# A nanobody at the surface of a cupin domain

The starting design was a nanobody (VHH) that set all three of its CDR loops against the strands and neighbouring loops of a cupin domain-containing protein from Salipaludibacillus agaradhaerens. The structures and binding outcomes described here were computed by a predictive model, not measured.

Target sequence: MLMEVAFKAGGIGESHSHLHEQISYCFKGKVAFHIDGETLRIHAGQSVVIPSHTEHGVTALEDNTLRDAFTPLRQELLNT

Starting nanobody: QVQLVESGGGLVQAGGTLKLSCAASGSISNAVLLAWYRQAPGKQRELVASIDSEDDTYYADSVKGRFTISKDNAENTLYLRMNSLKPEDTAVYYCKAIIPRRRRFEEYWGQGTQVTVSS

The two are predicted to dock like this:
Amino acid sequence: MLMEVAFKAGGIGESHSHLHEQISYCFKGKVAFHIDGETLRIHAGQSVVIPSHTEHGVTALEDNTLRDAFTPLRQELLNT
Amino acid sequence: QVQLVESGGGLVQAGGTLKLSCAASGSISNAVLLAWYRQAPGKQRELVASIDSEDDTYYADSVKGRFTISKDNAENTLYLRMNSLKPEDTAVYYCKAIIPRRRRFEEYWGQGTQVTVSS
Repeated sequence: MLMEVAFKAGGIGESHSHLHEQISYCFKGKVAFHIDGETLRIHAGQSVVIPSHTEHGVTALEDNTLRDAFTPLRQELLNT
Repeated sequence: QVQLVESGGGLVQAGGTLKLSCAASGSISNAVLLAWYRQAPGKQRELVASIDSEDDTYYADSVKGRFTISKDNAENTLYLRMNSLKPEDTAVYYCKAIIPRRRRFEEYWGQGTQVTVSS
């Protein structure tokens, strides 16, 4: 599943976790991710992998556009 | 847990210069973003300038070339130098910090300082 998400600079995406593995790709701008206690910054052309069941939040360092892809449930890595 | 206090606002004639300061009660060296916002009467609060932990800066088109954001981590202070001020710059200016915490990003705002630019 693909989603497009956009934040204004200074915006905060609430921290959460979910079953699906997530790949976030930055089309424009710059964002910071908080992933399981670690901070990682990405800018346009970069991506980040968020493992299954991993607490994560995001904040915009610039106006941005992200595309989020979620891996399907049939992956062996998603077994509980 | 972090308190931000703005100062340096006031009344200035068009074409003038002001320097705003934002003093933090705790360390801001780990902030992922430090920013100045402004809000004119009857308008929404807007981002004016920001500086991130890699010292990359952003400026709104309306202030680019006239305003300069900077920080001093040792003094826990964020600055905004405003040159060539216009009546349109009249607003309450707010300092903001986004700081990573154990489970989430935390957002802190100052109380604001008034800037008034007369024609």

Residues are numbered sequentially along each chain, not by an antibody scheme.

In CDR1, V32 and L33 rested on target L61. In CDR2, the acidic D52, E54 and D56 gathered around target K30, while S53 and E54 engaged target R41. In CDR3, I98 lay against target G10, I12 and T59, F105 covered target residues 32–34 and 57–59, and E107 leaned on target I12. Hydrogen bonds involving backbone atoms joined binder Y37, K96, R101 and R103 to target A9, G10, H34 and S15, respectively.

Each variant was built from the best design so far, called the reference, and compared with it.

## CDR3 and CDR2 along the target strands

The variant R101→Q, in CDR3, came out level with the reference in the prediction. Glutamine kept the backbone hydrogen bond to target H34, which suggests that this link did not need arginine. Binder R102 gained a bond to H34 and F105 reached target T39, while framework Y37 lost its bond to target A9. The starting design remained the reference.

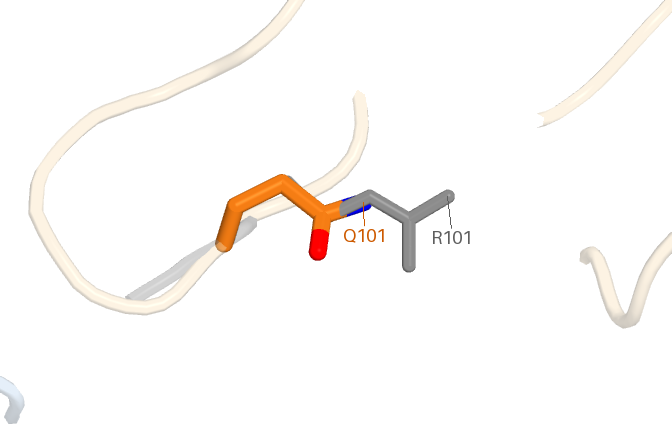
R101→Q, with the old side chain gray and the new one orange; target residues, blue in the close-ups, are too distant to appear here. In every panel, a dashed line is a polar contact in that particular model; only those that persist from model to model count as bonds in the text.

With S50→W and I98→E together, the design came out far behind in the prediction. Binder S50 had only grazed target L61, whereas I98 had been seated on target G10, I12 and T59. The variant could not be placed reliably, so its contacts were unknown. A charge in a largely nonpolar site or crowding by tryptophan could each have been responsible. Neither mutation was kept.

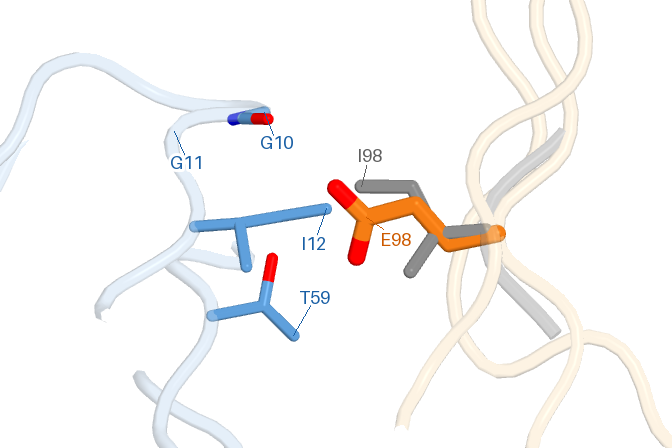
I98→E beside target G10, G11, I12 and T59, with the variant laid onto the earlier design's pose.

Pairing D52→Y with E107→A also left the variant far behind in the prediction, and it was dropped. Binder D52 had formed a salt bridge with target K30, and E107 had rested on target I12. No trustworthy binding arrangement emerged. Tyrosine cannot supply aspartate's charge, and alanine has little reach, but the two effects could not be separated.

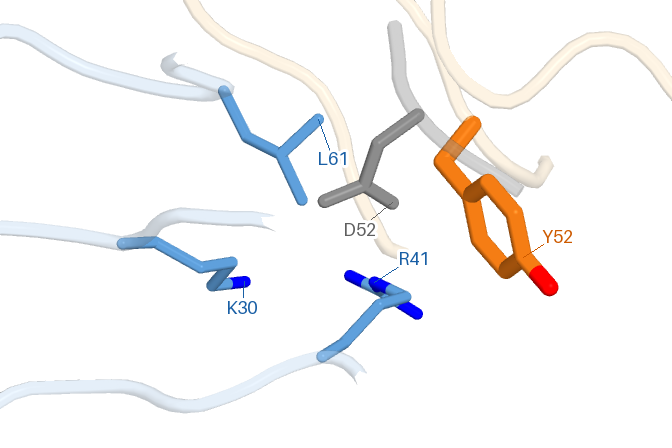
D52→Y with target K30, R41 and L61.

The mutations Y58→T and R103→T came out ahead in the prediction. In CDR2, Y58 had made no lasting contact, and the smaller threonine brushed target L61 and E62. In CDR3, T103 preserved the backbone hydrogen bond to target S15. Binder R102 gained a backbone bond to target H34 and F105 met target T39, although E54 lost its salt bridge to target R41. Smaller side chains may have let the loops settle more comfortably, but neither mutation could be credited alone. Both entered the reference.

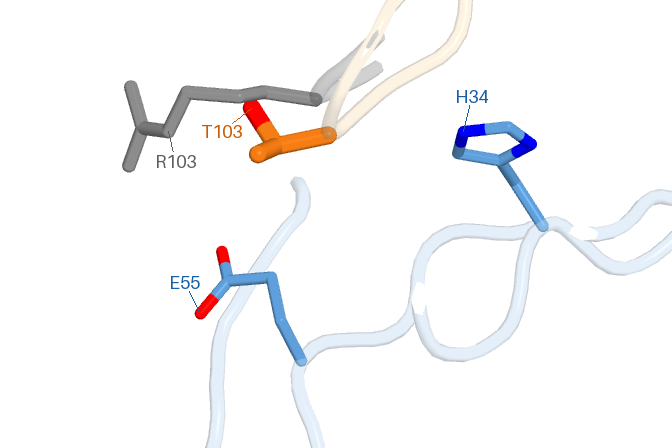
R103→T with target H34 and E55.

## The rim near target A9, L61 and E62

On its own, T58→W came out behind in the prediction. The light touch on target L61 and E62 disappeared, and tryptophan found no steady partner, although binder F105 gained contact with target I12. Like the original tyrosine, this large aromatic residue seemed unable to use the surface beside it. Threonine stayed.

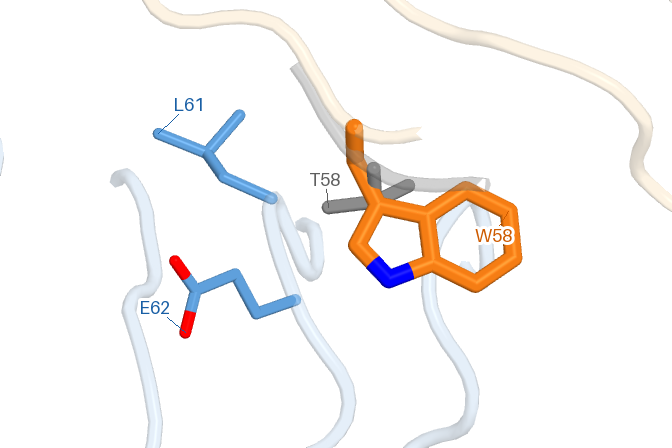
T58→W with target L61 and E62.

A variant carrying T58→N and I99→Y finished about even with the reference in the prediction. Binder N58 skimmed target A9 instead of L61 and E62, and position 99 had no persistent contact before or after. Binder F105 gained target I12, while I98 lost target T59. The result was consistent with a preference for modest, polar side chains at position 58, but the reference did not change.

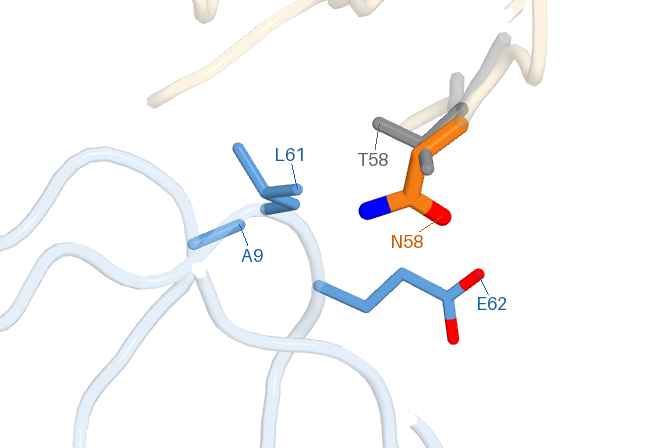
T58→N with target A9, L61 and E62.

Together, L33→F and E54→D put the design ahead in the prediction. Binder L33 had reached only target L61, whereas the broader phenylalanine also covered A9 and G10. Glycine leaves its backbone exposed, offering a surface that a flat ring can lie against. Binder D54 kept the salt bridge to target K30 and the packing against R41, and restored the salt bridge to R41. Wider packing, better charge pairing or both may have helped, and both mutations were carried forward.

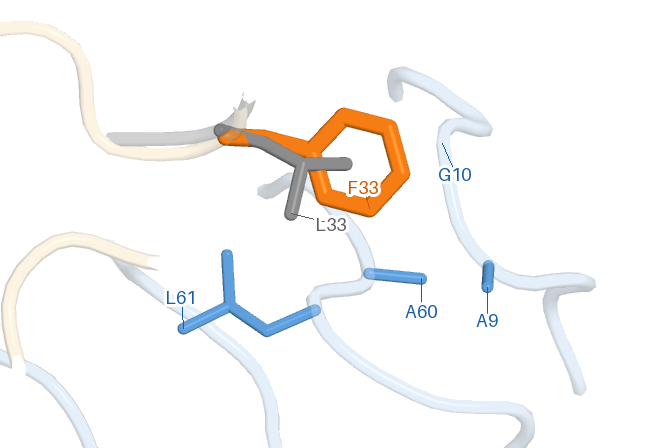
L33→F with target A9, G10, A60 and L61.

## The end of CDR3 and the CDR1 side

The prediction placed E107→D level with the reference. Binder E107 now lay only loosely against target G10 and I12, and the shorter aspartate sat more firmly on I12 with the same charge. Meanwhile, binder R101 lost its backbone hydrogen bond to target H34. These shifts brought no net advantage, so glutamate was retained.

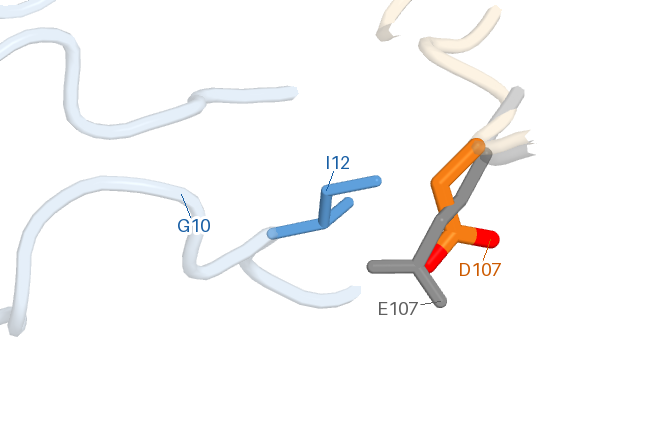
E107→D with target G10 and I12.

In CDR1, S29→A made no appreciable difference to the prediction. Neither serine nor alanine held a contact with the target, and the rest of the interface was unchanged. The hydroxyl group therefore appeared to contribute little, and the mutation was not adopted.

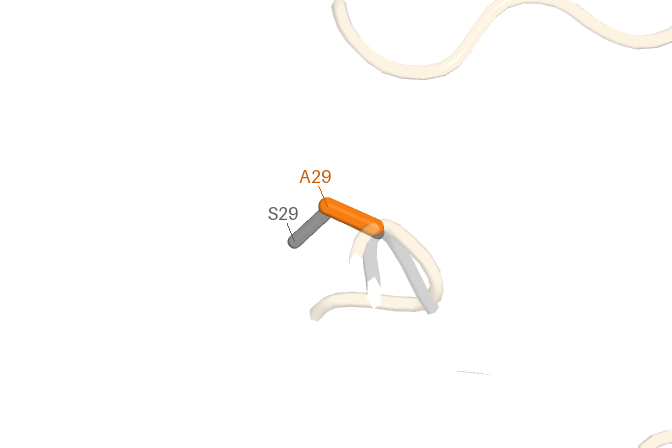
S29→A, with no target residue near enough to be drawn.

The combination of F33→L and D54→T came out behind in the prediction. Back at binder position 33, leucine held target L61 but gave up A9 and G10. Neutral T54 offered a hydrogen bond to target K30 in place of salt bridges to K30 and R41. Binder V32 also left target L61, and F105 left target I12. This supported the value of the F33 and D54 pair, which stayed, without showing which mattered more.

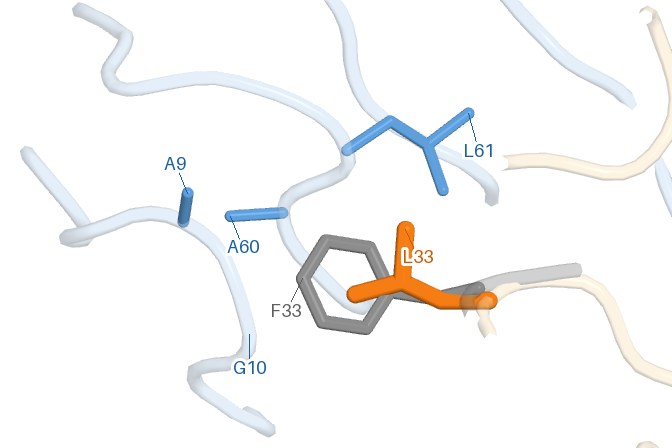
F33→L with target A9, G10, A60 and L61.

## The surface around target G10, K30 and T59

When S50→A was combined with I98→F, the variant fell far behind in the prediction and was discarded. Binder S50 had been marginal to target L61, while I98 had fitted against target G10, I12 and T59. The model found no dependable placement afterwards. Phenylalanine is nonpolar like isoleucine, so shape may matter at position 98 as well as polarity. However, both variants at that position so far had also altered S50, which left the cause open.

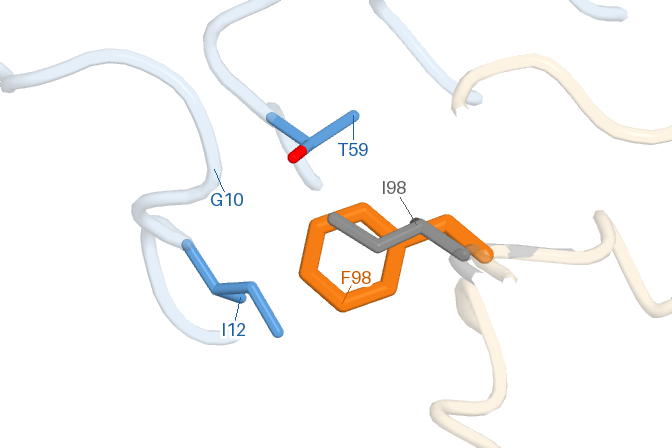
I98→F with target G10, I12 and T59.

The mutations D52→E and K96→Y likewise came out far behind in the prediction. In the reference, D52 paired with target K30 and lay against L61, and binder K96 donated a hydrogen bond to the backbone of target G10. The variant's position was too uncertain to read. Glutamate keeps the charge but moves it outward, and tyrosine replaces a flexible amine with a rigid ring, so either could have spoiled the geometry. Both original residues stayed.

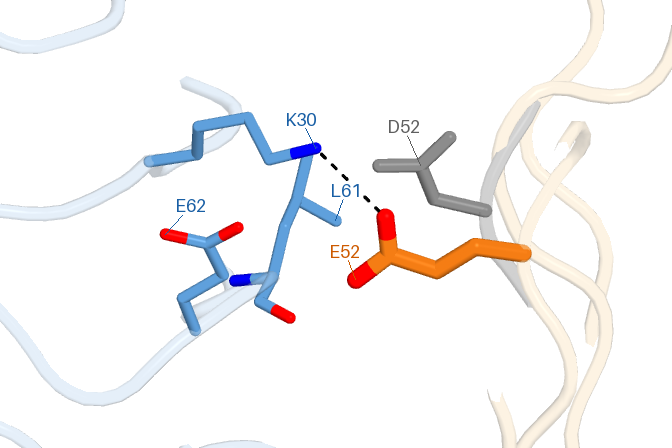
D52→E with target K30, L61 and E62.

With I98→A and F105→W, the prediction again put the variant far behind. Alanine lost target G10 and I12 and scarcely reached T59. Tryptophan retained the surface covered by binder F105, apart from target T39, and binder V32 lost target L61. The contacts pointed toward the missing bulk at position 98, although a cost from the larger ring could not be excluded. The reference stood.

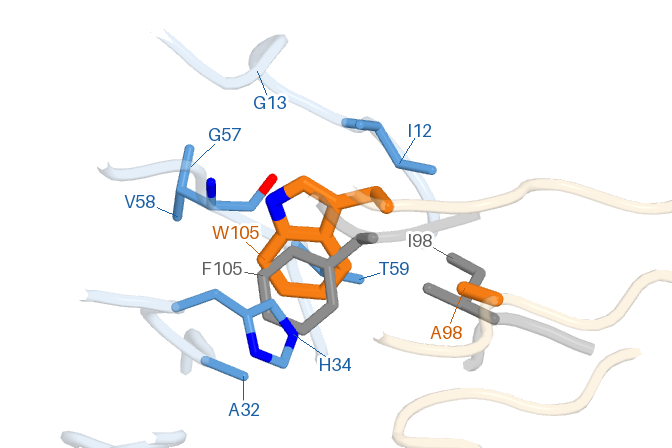
I98→A and F105→W with target I12, A32, H34, G57, V58 and T59.

The single mutation F105→G came out ahead in the prediction. The ring had spread over target I12, A32, F33, H34, T39 and G57 through T59, whereas glycine only grazed I12, H34 and T59. Other binder residues made new contacts: V32 reached target T59, and R102 settled against target D36 with a hydrogen bond between their backbones, while R101 lost its bond to target H34.

Removing the ring, or adding glycine's backbone freedom, may have allowed CDR3 to seat differently. A side chain that touched a broad surface was thus not necessarily the best choice for its position. This variant became the reference.

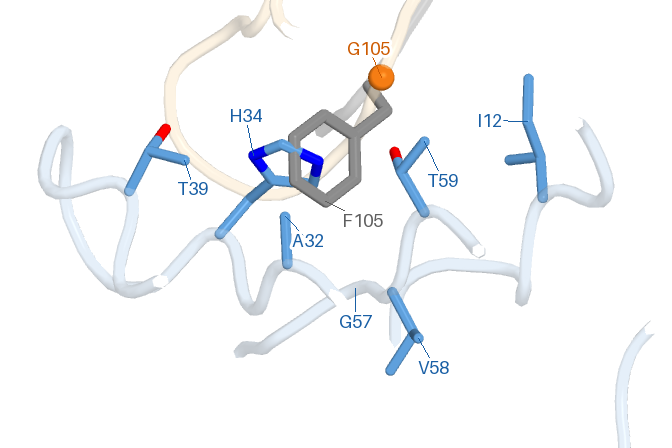
F105→G with target I12, A32, H34, T39, G57, V58 and T59.

## Packing at target I12 and L61

Tested on the G105 background, E107→D came out level in the prediction. Both acidic side chains rested on target I12, and nothing else changed. As before, the position seemed to tolerate either length, and E107 stayed.

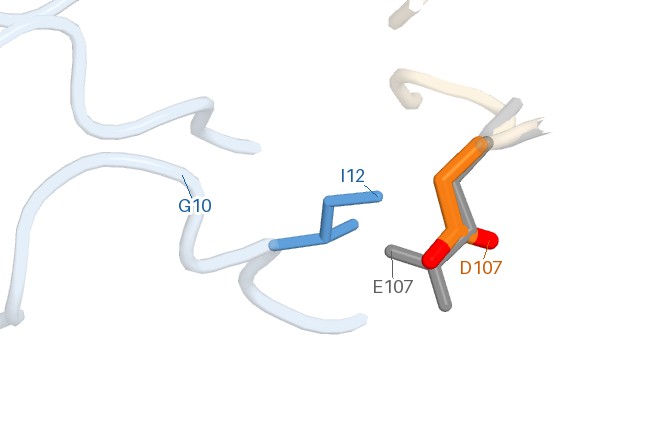
E107→D in the G105 background, with target G10 and I12.

The pair V32→I and E107→D came out neither ahead nor behind in the prediction. Isoleucine covered target T59 and L61 just as valine had, and D107 remained on target I12. Binder R102 gained a salt bridge to target E55, while D52 lost contact with target L61. The extra carbon at position 32 found no new partner, and neither mutation was kept.

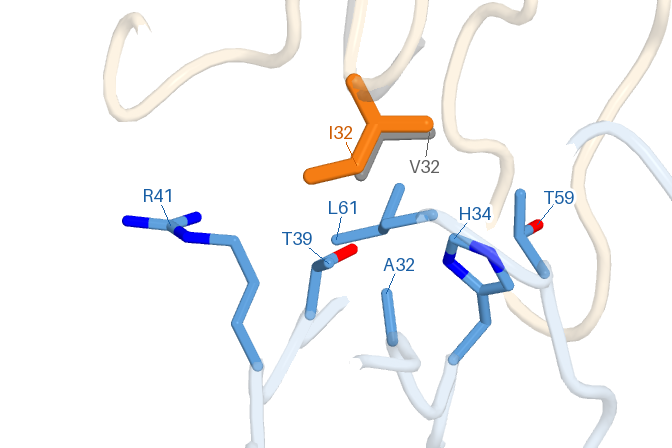
V32→I with target A32, H34, T39, R41, T59 and L61.

## The whole interface

The best design carried L33→F, E54→D, Y58→T, R103→T and F105→G. It came out far ahead of the start in the prediction, with a confidently modelled interface.

Final nanobody: QVQLVESGGGLVQAGGTLKLSCAASGSISNAVFLAWYRQAPGKQRELVASIDSDDDTTYADSVKGRFTISKDNAENTLYLRMNSLKPEDTAVYYCKAIIPRRTRGEEYWGQGTQVTVSS

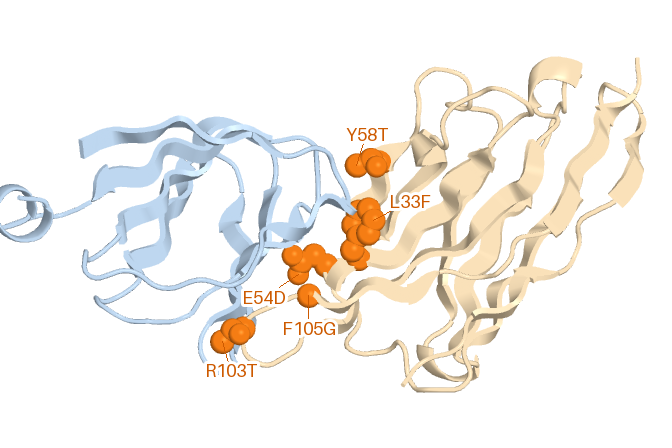
The final complex, with the target pale blue, the binder pale orange and the side chains that differ from the start as orange spheres.

The predictions favored a binder with an acidic CDR2 facing target K30 and R41, supplied by D52, D54 and D56 alongside the hydrogen-bonding S53. They also favored nonpolar cover for target A9, G10, I12, T59 and L61, from valine or isoleucine at binder position 32, phenylalanine at 33 and isoleucine at 98, with K96 bonding to the target backbone.

In CDR3, glycine was favored over phenylalanine at 105. In the final model, binder R102 paired its backbone with target D36 and G37 and formed a salt bridge to D36, while T103 bonded to target S15 and G57 and rested on E55. A small polar residue suited binder position 58, and either acid served at 107.

The predictions argued against large aromatics at binder position 58. With the caution that the evidence came from paired mutations, they also argued against removing the charge at 54 or replacing D52, K96 or I98.